Q: What are the target and the starting design, and how do they sit together?

A: The target is a transketolase-like TK C-terminal-containing protein from Mycoplasmopsis cynos, possibly just one domain of it.

Target: MHWTVQKTPSAIITRRQEVKSFNIQPNEFKAAYFIKEYQDAKITLLASGSEVHLAYNVSRILQEQNINANVISAPCLQLLLEDSKLIKELKLDQQPLFAIEASNDPLWFKLSKYSKFDAQLSKEFRHSAPGDFVYKLNGFDEKLIVEKVKDLIK

Starting design: QPLDVDEYAVYKFEDDGFVIYVFDSKVNLEEILKELRKEYPGKTFKVQTVYLNGRPYYVIVIR

Computed backbone of the complex, before any changes:
Amino acid sequence: MHWTVQKTPSAIITRRQEVKSFNIQPNEFKAAYFIKEYQDAKITLLASGSEVHLAYNVSRILQEQNINANVISAPCLQLLLEDSKLIKELKLDQQPLFAIEASNDPLWFKLSKYSKFDAQLSKEFRHSAPGDFVYKLNGFDEKLIVEKVKDLIK
Amino acid sequence: QPLDVDEYAVYKFEDDGFVIYVFDSKVNLEEILKELRKEYPGKTFKVQTVYLNGRPYYVIVIR
């Protein structure tokens, strides 16, 4: 259980409501599932494994800037891409898609057939930056991803 | 002698009636599109630049 949303019947500004999150049963496998879902999402972030926490944090930062971003955990990208019912259930053709990825898997490019798509390597040791300390201190990946997401939405 | 676009692609996927090409952004996009339109007449083309691992690519989705 991640999120519960109370819909406010208002034609007026300001409050965004999160859509109810899905729970995953302990012995049920899904190739991909929502971690956060918004009815009025402007973008969907996808990540796998340890990058899911980064996607979640980026979504939180974007929400503070009045941009609702869905978060999907996709532990098995290949099975997601082969499952047309799951693609529709996750509404992947309804907003731009942004992948936060730790690997150079070319399968992410297949998301381009559903919507606008971009991606960023998280924990990309694109250089010889020392350890987790520098990474956490600067929040570099989160800031970079937020900027790229905002560019994709334009 | 026609240009063989497939030899310039970094990746090519054929998936559910879509053809997806991925090119290094150093390719001449206009020449590539010219040849692809000949190979896929009457199809819809969507072109975007995508970064993966910090590297820019042209992604061309044909349906």

This 63-residue minibinder has four strands and a helix, and the model cannot place it reliably on the target. All structures here, and all verdicts on binding, are computed rather than measured.

Q: What happens with the binder mutations Y51K and Y57V?

A: These tyrosines, on strands 3 and 4, have no established contacts. Computed binding goes down, and the placement stays uncertain. The start remains the running best.

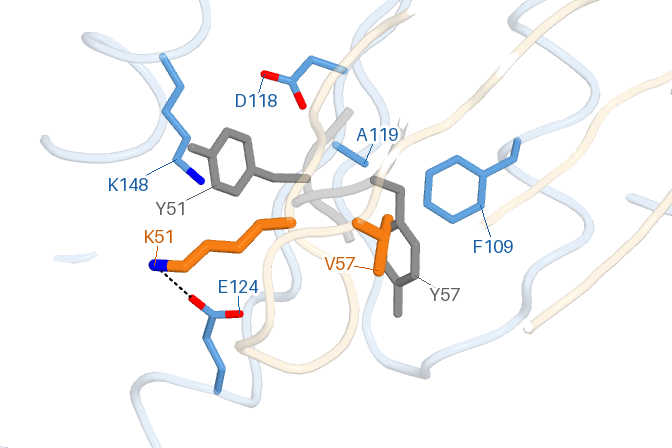
Y51K and Y57V near target F109, D118 and A119, with old side chains gray, new ones orange and target residues blue. Dashes in these pictures mark polar contacts in a single prediction; the text goes by what most predictions agree on, which may be fewer bonds.

Q: And F18M with V22I?

A: Both are on strand 2, with no known target partners. The modelled interaction gets weaker. The side chains stay hydrophobic, and no reliable pose explains the difference.

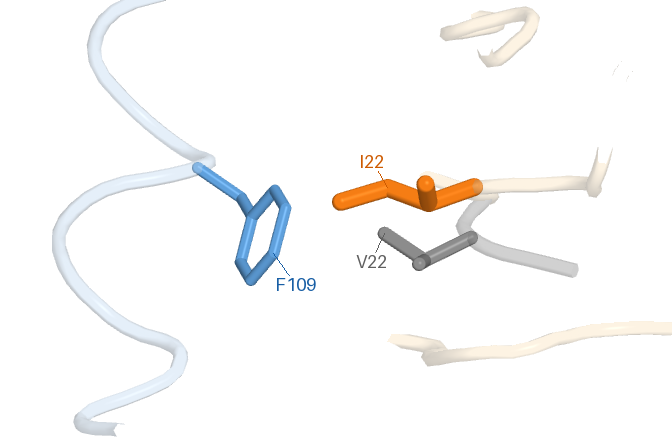
V22I beside target F109.

Q: What about K46R and L52V?

A: Neither strand 3 residue has a defined contact. Predicted affinity is about unchanged, and the start is kept. These conservative swaps leave the binder unplaced.

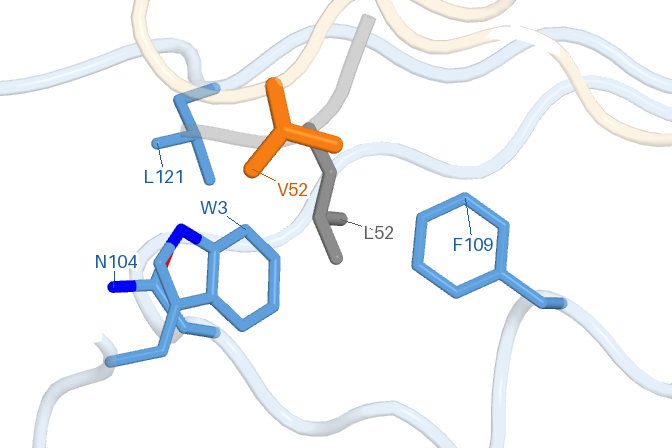
L52V with target N104, F109 and L121.

Q: How do D16E, F18E, V50W and V61K fare together?

A: They alter a loop and strands 2, 3 and 4, again without known contacts. The result is a predicted loss. Putting charges in place of hydrophobic strand residues may be costly, but the mutations cannot be separated.

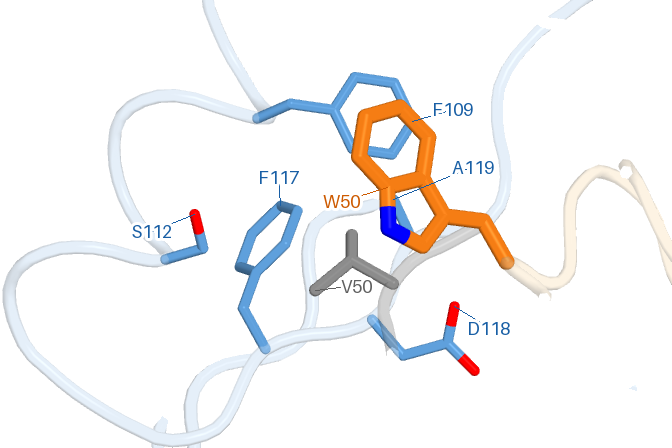
V50W among target F109, S112 and F117.

Q: What do Q48L and L52N do?

A: They swap polar and hydrophobic character at two strand 3 positions with no assigned partners. The variant is less likely to bind, by the model, and offers no trustworthy contacts to interpret.

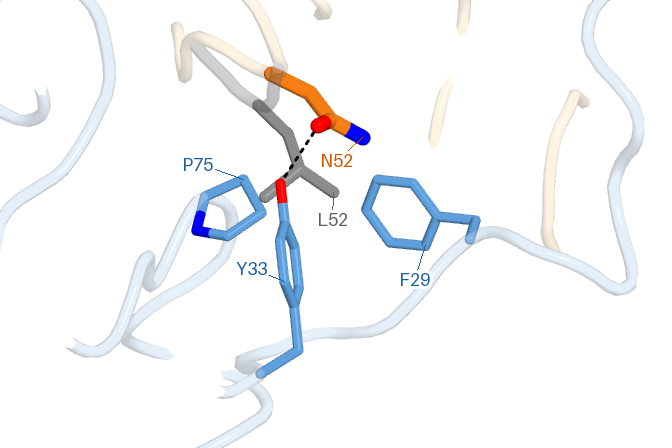
L52N with target F29, Y33 and P75.

Q: And V50R alone?

A: V50, on strand 3, has no settled contact. Computed binding falls, and the pose stays unresolved. Perhaps a long, charged side chain suits this spot less than a compact hydrophobic one.

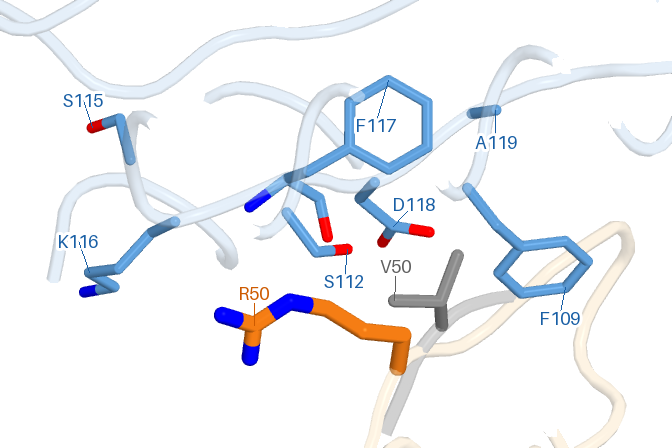
V50R near target F109, S112 and F117.

Q: What comes of F18W, Q48K, N53H and V61Q?

A: N53 is in a loop and the others are on strands, all without defined partners. Predicted affinity is lower. No dependable interface appears, so the cause is unclear.

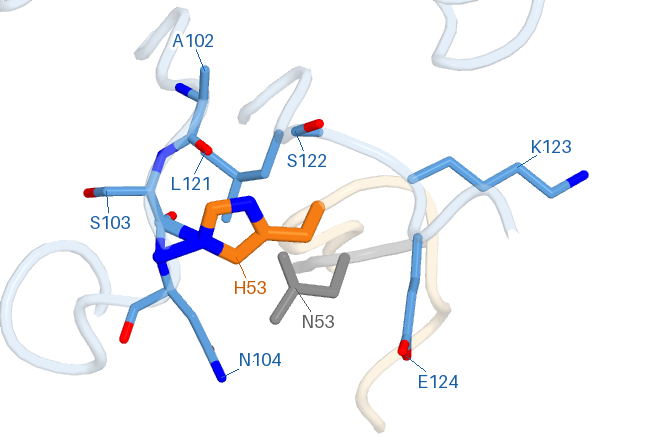
N53H near target N104, L121 and S122.

Q: How about F13D with G54H?

A: F13 lies on strand 1 and G54 in a loop, neither with an identifiable contact. This step is a predicted loss, still without a firm pose. Losing either the aromatic ring or glycine's flexibility could matter.

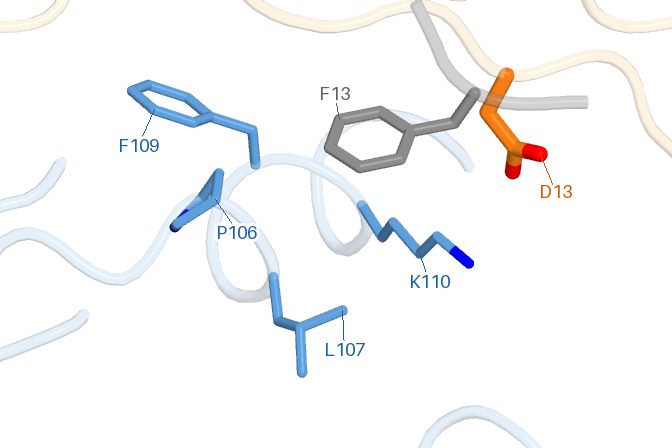
F13D beside target P106, L107 and K110.

Q: And Y11I with Q48T?

A: These positions, on strands 1 and 3, have no established partners. The modelled interaction weakens. Both replacements are branched residues that generally suit strands, yet the docking stays uncertain.

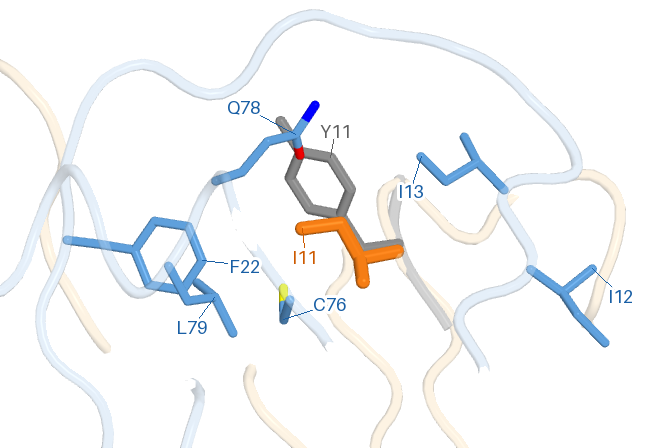
Y11I with target I12, I13 and F22.

Q: What about Y11F and D16G?

A: They remove a hydroxyl from strand 1 and a charge from a loop, where no contacts are known. Computed binding drops, with no reliable structure to say why.

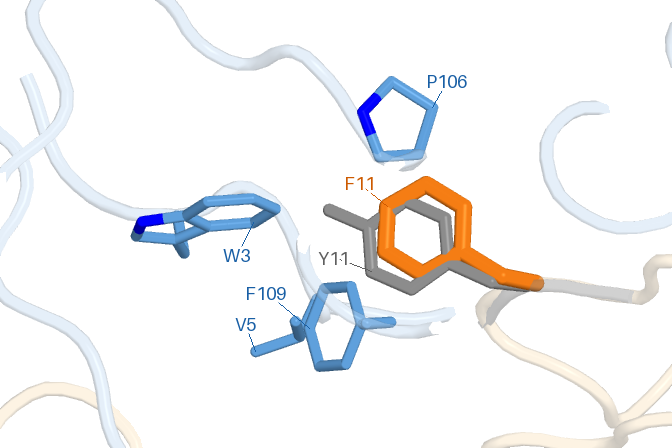
Y11F near target P106 and F109.

Q: How do Y11L and I20H fare?

A: The old residues, on strands 1 and 2, have no assigned contacts. By the model, binding becomes less likely, and the binder remains unplaced. Each Y11 replacement accompanies a predicted loss, though never as a lone mutation.

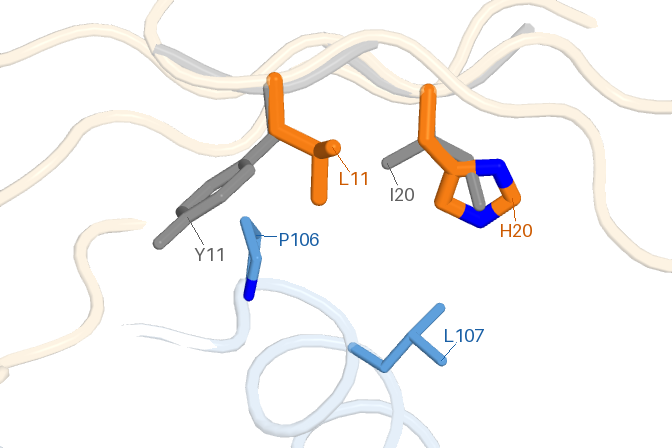
Y11L and I20H with target P106 and L107.

Q: What does Y51H do by itself?

A: Y51, on strand 3, has no defined partner. Predicted affinity is far higher, and this becomes the running best. The binder now has a credible pose, with H51 resting against target D118 and hydrogen bonding to it through both backbone and side chain. The smaller, polar ring probably fits beside the aspartate and helps align the strands. Lysine here gives no predicted gain, but it comes paired with Y57V.

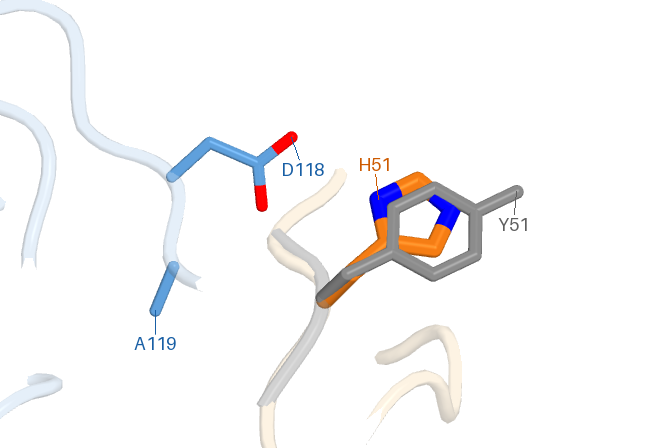
Y51H beside target D118 and A119.

Q: What about F13H on that design?

A: F13 lies against target P106 and K110, on a helix. There is a large predicted loss, so F13 stays. The pose becomes uncertain again, suggesting that this patch needs a nonpolar ring to cover the proline and the lysine's hydrocarbon stem. The earlier F13D result is consistent with that.

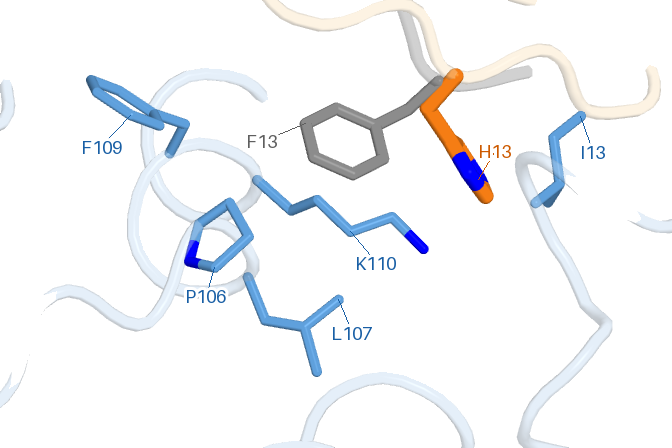
F13H with target P106, L107 and K110.

Q: And Q48N?

A: Q48 hydrogen bonds to the backbone of target F117. Computed binding holds about level, and the running best is unchanged. The shorter asparagine only grazes target S112, K116 and F117, so that hydrogen bond seems dispensable.

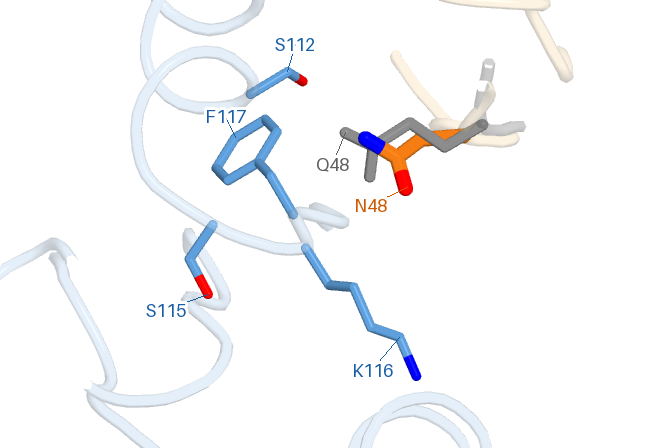
Q48N near target S112, K116 and F117.

Q: What happens with I20L and L52V?

A: I20 leans on target K110 and K113, and L52 on F109. The modelled interaction gets stronger, and both mutations are carried forward. L20 only brushes target F109, K110 and S112, while V52 touches both F109 and L121.

Elsewhere, binder F13 reaches target L107, and Q48 gains hydrogen bonds to the backbone of S112 and S115. Binder N53 loses touch with target N104, and V61 with S112. The binder may be settling into a closer fit, though neither mutation can take sole credit. L52V also appears in the neutral step with K46R, so context may matter.

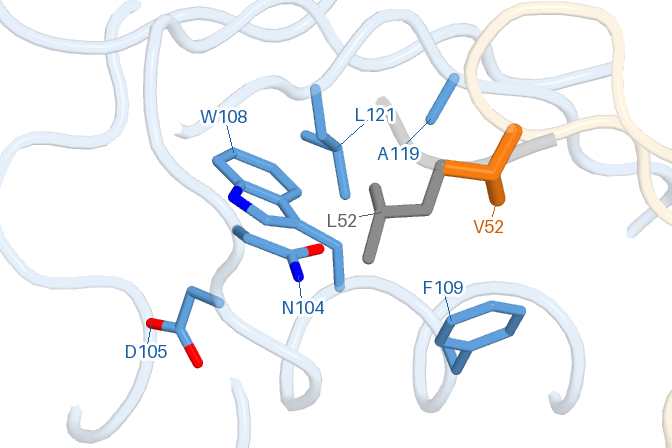
L52V with target F109, A119 and L121.

Q: How do F18Y, E30D, G54D and V59T fare?

A: F18 rests on target K113, and V59, on strand 4, against F109. G54 is in faint contact with K148, while E30, in the binder's helix, has no lasting partner. Computed binding goes up, and all four join the running best.

Y18 keeps the K113 contact, and D30 still has no steady partner. D54 lies against target K148 and forms a salt bridge with it. T59, similar in shape to valine, stays on F109 and adds contact and a hydrogen bond with S112. Binder L20 and Q48 also settle against target K110 and S112, respectively. The new polar pairings plausibly help, but none is tested alone.

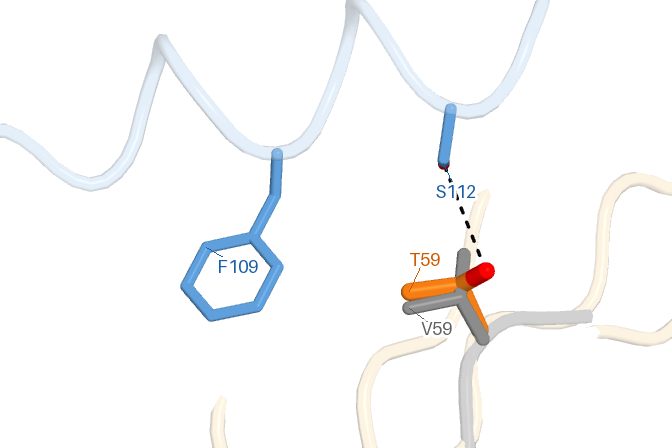
V59T beside target F109 and S112.

Q: What about Q48K with R63E?

A: Q48 touches target S112 and hydrogen bonds to the backbone of S112, S115 and F117. R63, ending strand 4, presses against the likewise positive K113. The pair gives a predicted gain and is kept.

E63 replaces that repulsion with a salt bridge to K113, a likely contributor. K48 retains the bonds to the S112 and S115 backbone, drops the one to F117 and rests on S115. Its own share is unknown, and it also appears in an earlier combination with lower predicted affinity.

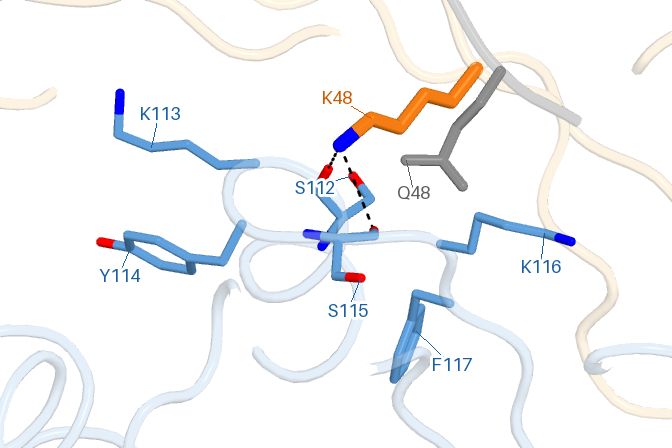
Q48K near target S112, S115 and F117.

Q: Which design is best overall?

A: The one carrying F18Y, I20L, E30D, Q48K, Y51H, V52 in place of L52, G54D, V59T and R63E. Its predicted affinity is far higher than the start's, and its interface is modelled with confidence.

Final design: QPLDVDEYAVYKFEDDGYVLYVFDSKVNLDEILKELRKEYPGKTFKVKTVHVNDRPYYTIVIE

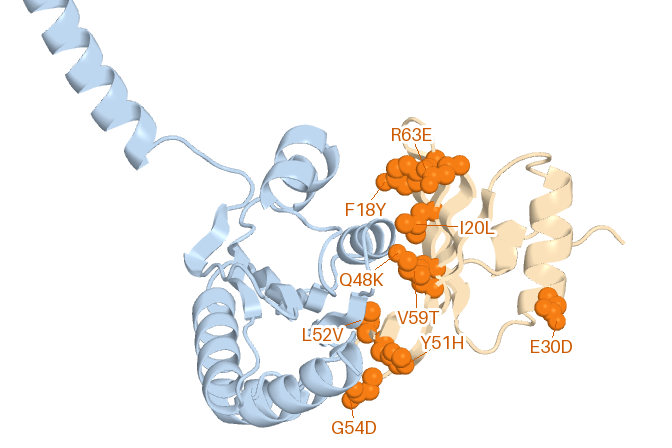
The final complex, with the target pale blue, the binder pale orange and side chains that differ from the start as orange spheres.

Q: What does this target want from a binder?

A: The predictions favor a sheet that covers the target's P106–K113 helix and pairs with its neighboring strand. Binder H51 and N53 make backbone hydrogen bonds with target A119. H51 also bonds to D118, and N53 to Q120 and the L121 backbone. A compact, hydrogen-bonding ring at 51 has the clearest support.

They also favor nonpolar cover. Binder Y11, V22, V50, V52 and Y57 surround target F109, while F13 covers P106, L107 and K110. Binder L20 lies on K110, and Y18 and V61 on K113.

Around this core, acidic residues meet the target's lysines: D15 with K110, D54 with K148 and E63 with K113. Hydrogen-bond donors at binder 48 and 59 suit the region around target S112.

The predictions argue against a polar residue at 13 and arginine at 50 and, more tentatively, against replacing Y11 or leaving a positive charge at 63.